# Substitutions in a nanobody against a bacterial helix-turn-helix protein

The target is a bacterial DNA-binding helix-turn-helix protein: MEEPDYKTIGINIKIKRIRQGISQAKLAKLLGVSAAHLCNIENGKVKISLKMLYKLTGFFKCSLDDLLTV

The starting nanobody, numbered sequentially along its chain: QVQLQESGGGLVQAGGSLRLSCAASGYTRSIAEMGWYRQAPGKEREFVAAIDVLSETEYADSVKGRFTISRDNAKNTVYLQMNSLKPEDTAVYYCAATTFRAGEEREYWGQGTQVTVSS

Here is the predicted structure of the unmutated complex.
Amino acid sequence: MEEPDYKTIGINIKIKRIRQGISQAKLAKLLGVSAAHLCNIENGKVKISLKMLYKLTGFFKCSLDDLLTV
Amino acid sequence: QVQLQESGGGLVQAGGSLRLSCAASGYTRSIAEMGWYRQAPGKEREFVAAIDVLSETEYADSVKGRFTISRDNAKNTVYLQMNSLKPEDTAVYYCAATTFRAGEEREYWGQGTQVTVSS
């Protein structure tokens, strides 16, 4: 089984955030994480947790697959 | 709605092997985790193994080194390879899936498949 592509996940999160017109700082505040942590997630520099993916499906009103694949 | 169908259960002698399959159908795009639980007569249902969408796996201590969970995303199917089976592994094995969608978490369960390990 292939490993998760955290770069793709990060890009998907960034695109959805930008399309809603929301800053990294605002989204980080809404998610309860630091702006630096969210920046690292969006750039694929850290492994996003399953718990964070769950929160993002709620915020973006999307399916899990929307965050994991292109 | 997600539907889960287990297969591969049966009777096997101690030391033998079985491979369980769980095929998911319906709205599978939101599945975050799939796994296996088991329940022996007179006992509480217990966790066996799980694999999540990030390919992280978890195993109960009683099965580590003997059981391996894997996933085929193209078929929406998870497998439990059970090696070095013991009579203590006798149970009904249930497949479970957890979905994440729009901030909602739901659990789905299969009907179960019997595994019987004879000494």
């Amino acid at each position: 089984m292939e490993e998760p592509d955290y770069k793709t996940i990060g890009i998907n999160i960034k695109i959805k955030r930008i399309r809603q017109g929301i800053s990294q700082a605002k989204l980080a505040k809404l998610l309860g994480v630091s702006a630096a942590h969210l920046c690292n997630i969006e750039n694929g520099k850290v492994k996003i947790s399953l718990k964070m993916l769950y929160k993002l499906t709620g915020f973006f009103k999307c399916s899990l697959d929307d965050l994991l694949t292109v | 709605q997600v539907q889960l169908q287990e297969s591969g259960g049966g009777l096997v002698q101690a030391g033998g092997s079985l491979r369980l399959s769980c095929a998911a159908s319906g709205y599978t795009r939101s599945i975050a985790e799939m796994g296996w639980y088991r329940q022996a007569p007179g006992k509480e249902r217990e966790f066996v193994a799980a694999i999540d969408v990030l390919s992280e796996t978890e195993y109960a201590d009683s099965v580590k080194g003997r059981f391996t969970i894997s996933r085929d995303n193209a078929k929406n199917t998870v497998y439990l390879q059970m090696n070095s089976l013991k009579p203590e592994d006798t149970a009904v094995y249930y497949c479970a899936a957890t979905t994440f969608r729009a901030g909602e978490e739901r659990e789905y369960w299969g009907q179960g498949t019997q595994v019987t390990v004879s000494s």

All structures and binding outcomes described here are computed predictions, not measurements.

## E104Y

Once E104Y is in the sequence, predicted affinity is essentially unchanged. Glutamate and tyrosine at this CDR3 position both only graze target Y54, so the ring appears to add little. The starting sequence remains the working design.

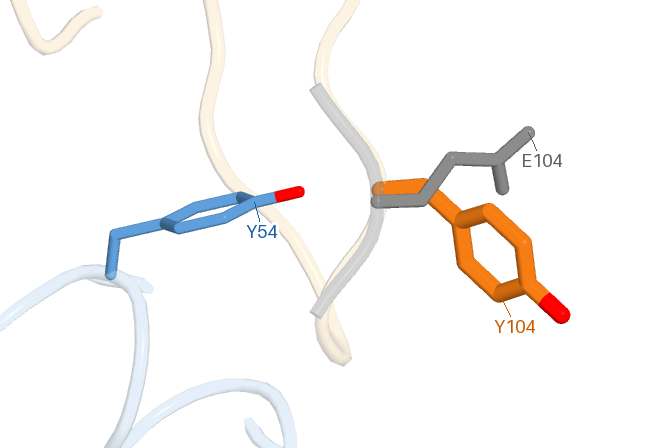
E104Y beside target Y54, with the old side chain in gray, the new one in orange and the target's residues in blue. Throughout, dashed lines are the polar contacts of just the one model drawn; only those that persist from model to model count as bonds in the text.

## L54F

Due to L54F, the modelled interaction is reinforced. In CDR2, leucine rests against target P4, S49, L50 and L53. Phenylalanine gives up S49 but adds Y6, I9 and K47, suggesting that the ring fills this largely hydrophobic patch better. Elsewhere, binder E56 gains a salt bridge to target K47, while binder S55 loses its hydrogen bond to the backbone of target E2. L54F joins the working design.

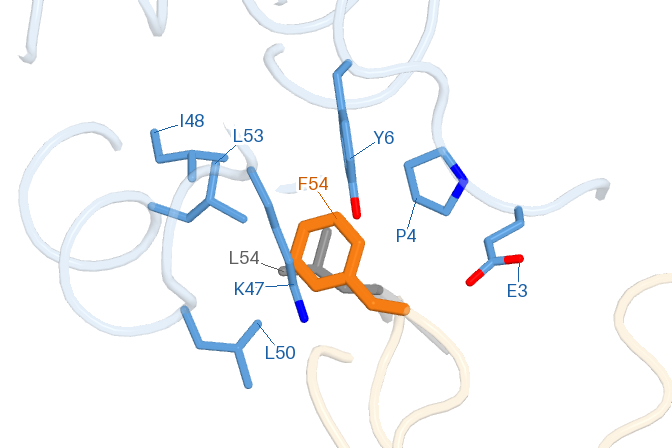
L54F among target P4, Y6, K47, L50 and L53.

## R29I

For binding to the target, R29I is predicted to be highly detrimental. The CDR1 arginine lies against target D65 and forms a salt bridge with it. Isoleucine is shorter and uncharged, which may be why the variant cannot be placed reliably on the target. R29 stays.

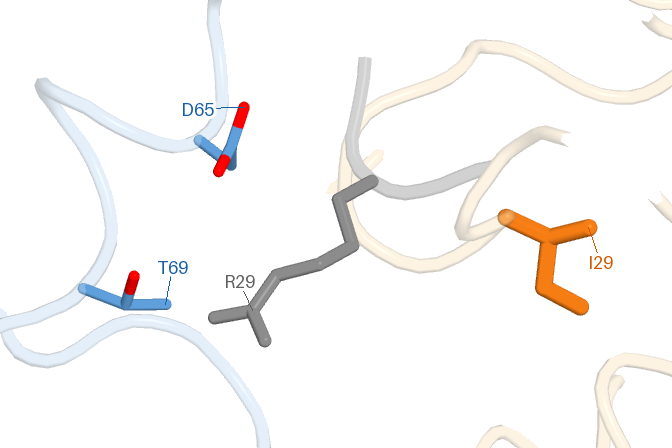
R29I laid onto the earlier design's pose, near target D65 and T69.

## A102L

A102L likely favors complex formation, according to the model. This CDR3 residue keeps its backbone hydrogen bond with target C62 and its contact with target K61, and now packs against C62 as well. The larger side chain probably buries more surface around an existing anchor. A102L is carried forward.

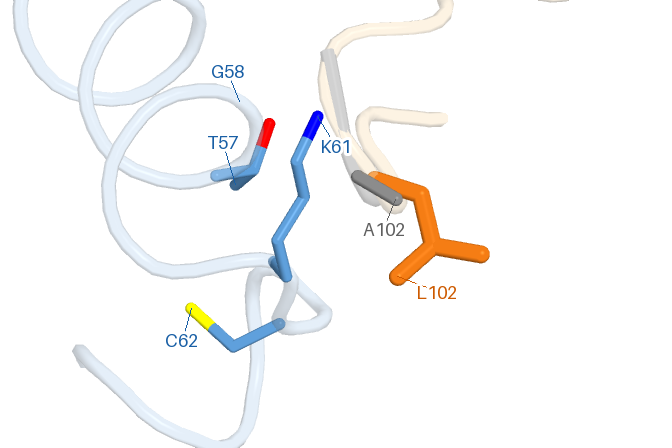
A102L near target T57, G58, K61 and C62.

## S30D

The S30D variant, modelled with the target, is seemingly a stronger binder. The CDR1 serine only brushes target S63, L64 and D65, whereas aspartate hydrogen-bonds to S63 and to the backbone of the other two. These begin a helix, where exposed backbone NH groups generally welcome a negative charge. The working design is now S30D/L54F/A102L.

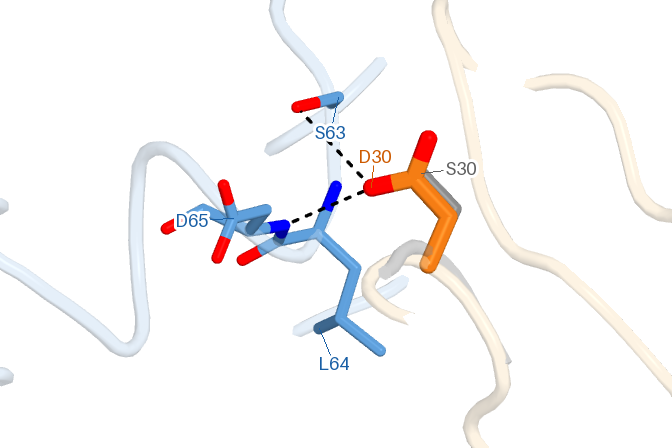
S30D beside target S63, L64 and D65.

## F54D

With F54D in the sequence, predicted affinity is far lower. The phenylalanine's packing against target P4, Y6, I9, K47, L50 and L53 gives way to an uncertain binding mode. Burying a small, charged group among mostly nonpolar neighbors is presumably costly. F54 is retained.

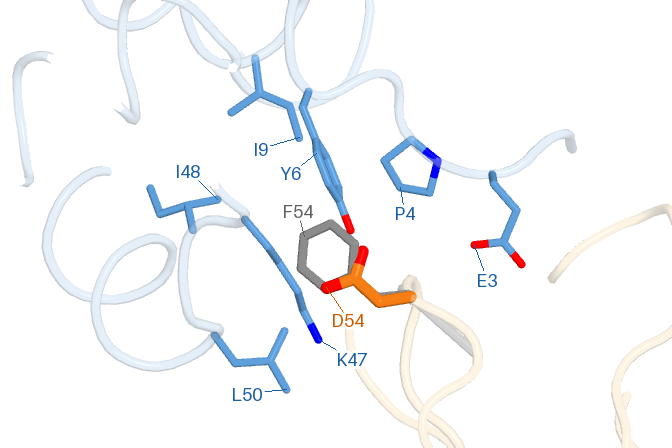
F54D superimposed on the earlier design's pose, among target P4, Y6, I9, K47 and L50.

## F100L

Due to F100L, the computed interaction is severely undermined. Leucine at this CDR3 position still touches target Y54 and L64 and keeps the backbone hydrogen bond with L64, but it no longer reaches target L50. The ring seems necessary to span this surface, and F100 stays.

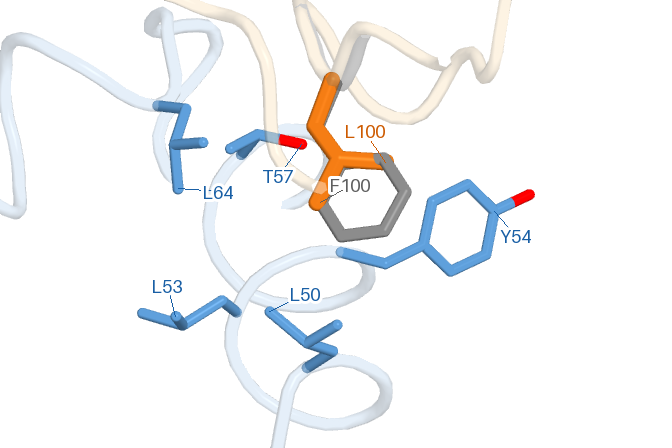
F100L among target L50, L53, Y54, T57 and L64.

## L102R

For predicted binding, L102R is about neutral. Arginine preserves the packing against target K61 and C62 and the backbone bond with C62, and adds a hydrogen bond to the K61 backbone without evident benefit. Its long aliphatic stem may stand in for leucine. The working design keeps L102.

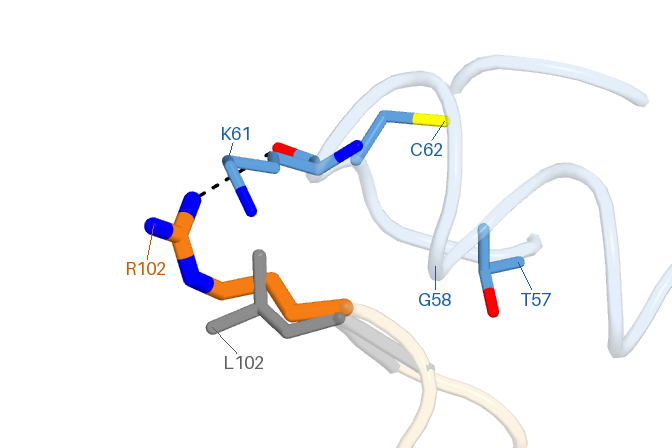
L102R near target T57, G58, K61 and C62.

## F54L

The reversion F54L is expected to strongly disfavor complex formation. Leucine touches target P4, Y6, S49 and L53, but loses the ring's contacts with I9, K47 and L50. Binder D30 also loses its hydrogen bond to target S63, hinting that the fit of CDR2 affects how CDR1 sits. F54 remains.

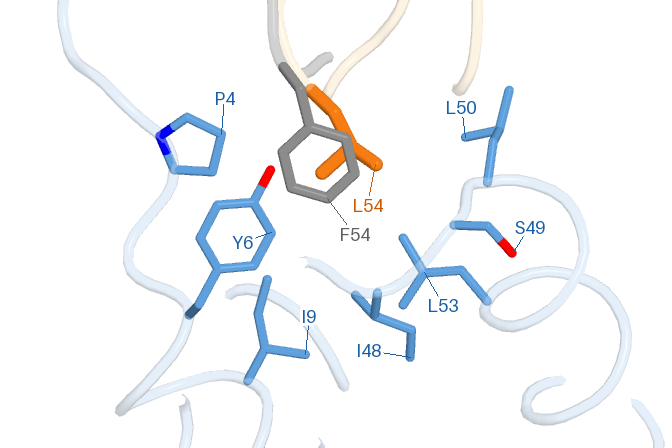
F54L among target P4, Y6, I9, S49, L50 and L53.

## D52I

Modelled in the complex, the D52I variant appears to be a much weaker binder. Both side chains at this CDR2 position lie against target L50, so the local contact does not explain the drop. Binder D30 loses its bond to the backbone of target L64, which may reflect a small shift in the pose. D52 is kept.

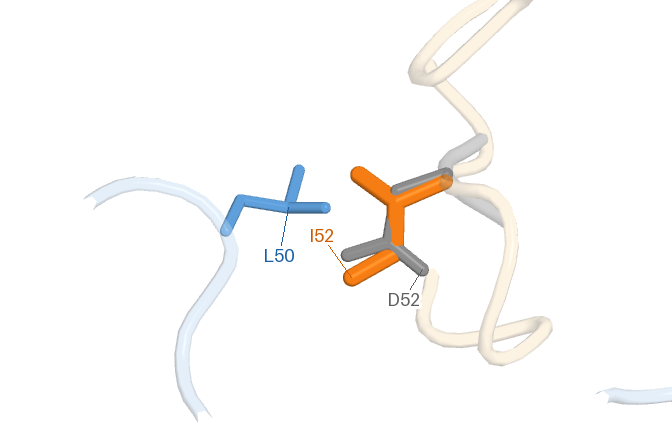
D52I beside target L50.

## F54Y

Once F54Y is in place, computed affinity is about the same. Tyrosine keeps contact with target P4, Y6, K47 and L50, loses I9 and L53, and hydrogen-bonds to the backbone of target I48. Binder D30 loses its bond to target L64 here too, so that loss alone is unlikely to explain the D52I result. Gains and losses may cancel, and the working design retains F54.

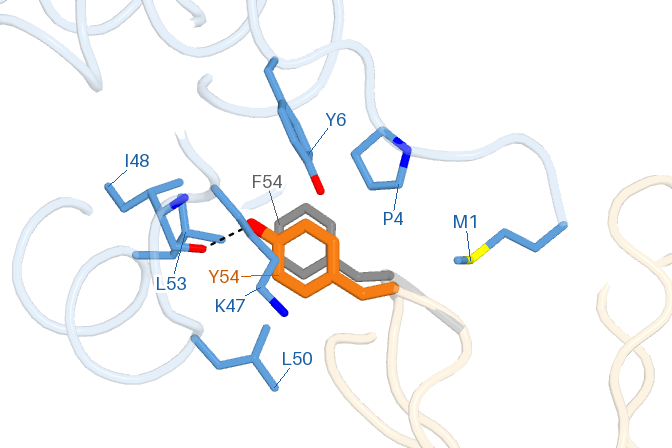
F54Y among target P4, Y6, K47, I48, L50 and L53.

## D52W

D52W greatly undermines the predicted interaction. Aspartate fits against target L50, but the tryptophan variant has no dependable placement. Bulk may contribute, although the isoleucine result suggests that aspartate's polarity or shape also matters. D52 stays.

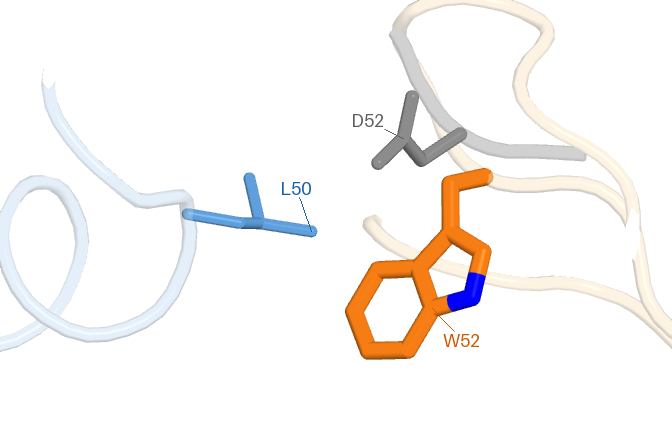
D52W beside target L50.

## G103Q

For modelled binding, G103Q is very detrimental. The backbone of this CDR3 glycine hydrogen-bonds to target Y54 and T57, and with glutamine no convincing complex emerges. The loop may need a conformation that favors glycine, or may lack room for a side chain. G103 is retained.

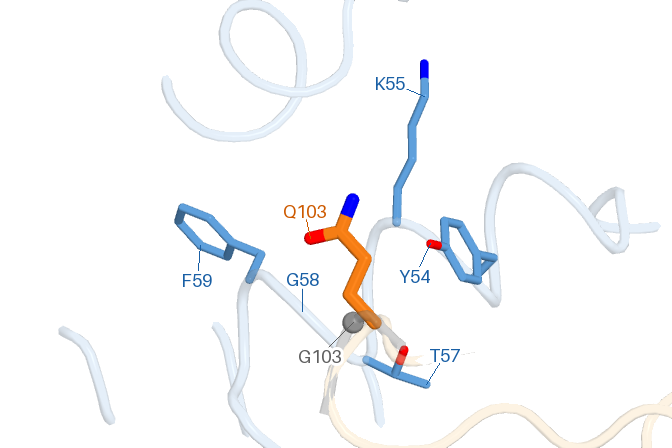
G103Q near target Y54, K55, T57, G58 and F59.

## D30P

D30P is predicted to weigh heavily against complex formation. Proline cannot reproduce aspartate's side-chain hydrogen bonds to target S63, L64 and D65, and its ring may distort CDR1. The variant's position on the target is uncertain, and the working design keeps D30.

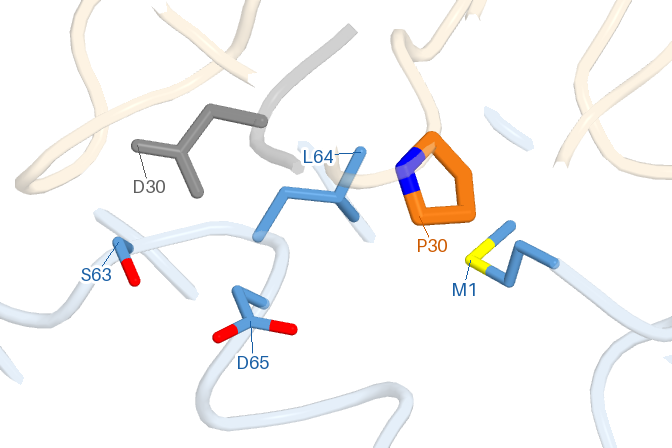
D30P overlaid on the earlier design's pose, near target M1, S63, L64 and D65.

## F54M

The modelled F54M variant is seemingly a weaker binder. Methionine keeps most of the ring's contacts but misses target L50. It gains a backbone hydrogen bond to target K47, which binder E56 now also packs against. These additions apparently do not make up for the broad, rigid ring, so F54 stays.

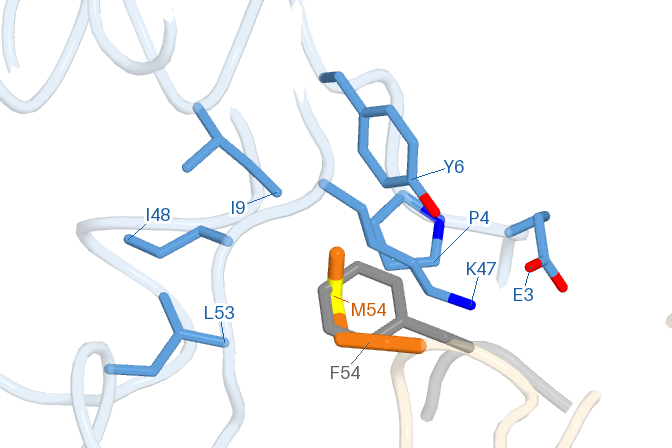
F54M among target P4, Y6, I9, K47 and L53.

## R101L

Once R101L is in the sequence, expected affinity is lower. Both residues at this CDR3 position rest against target S63, so the contacts offer no explanation. Arginine may simply suit these polar surroundings better. R101 is kept.

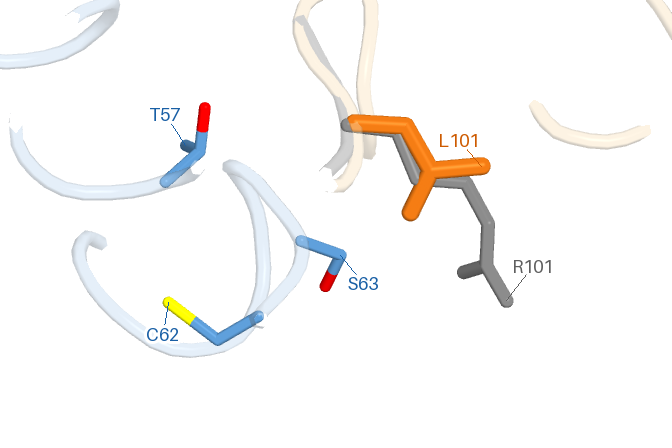
R101L near target T57, C62 and S63.

## The final design

The best design is S30D/L54F/A102L, with a confidently modelled interface and far better predicted binding than the starting nanobody: QVQLQESGGGLVQAGGSLRLSCAASGYTRDIAEMGWYRQAPGKEREFVAAIDVFSETEYADSVKGRFTISRDNAKNTVYLQMNSLKPEDTAVYYCAATTFRLGEEREYWGQGTQVTVSS

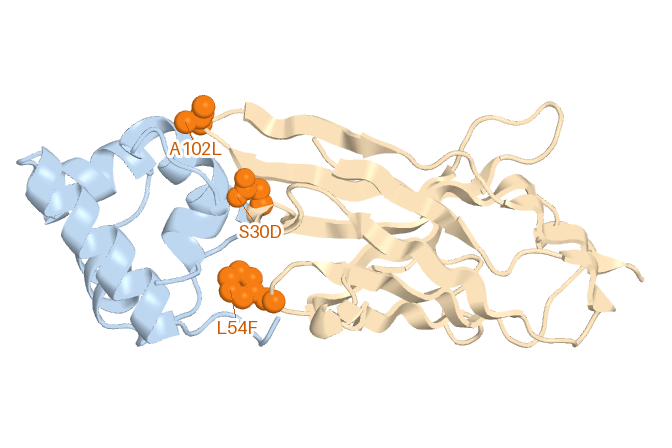
The final complex, with the target in pale blue, the binder in pale orange and the S30D/L54F/A102L side chains as orange spheres.

## What this target wants from a binder

The predictions favor aromatic rings at binder positions 54 and 100. At 54, phenylalanine covers the patch around target P4, Y6 and L50, and tyrosine does about as well. Methionine fares worse, and leucine and aspartate far worse. At 100, phenylalanine spans target L50, Y54 and L64, where leucine falls short.

In CDR1, they favor aspartate at 30 to meet the start of the target helix at L64, and arginine at 29 against target D65, although the final model shows packing there without the salt bridge. In CDR3, they favor arginine at 101, leucine or arginine at 102 against target K61 and C62, and glycine at 103 for close backbone contact. Position 104 accepts glutamate or tyrosine alike.

The predictions argue against proline at 30, glutamine at 103, and adding hydrophobicity indiscriminately: every nonpolar replacement tried for binder R29, D52 or R101 weakens modelled binding, even next to a target leucine.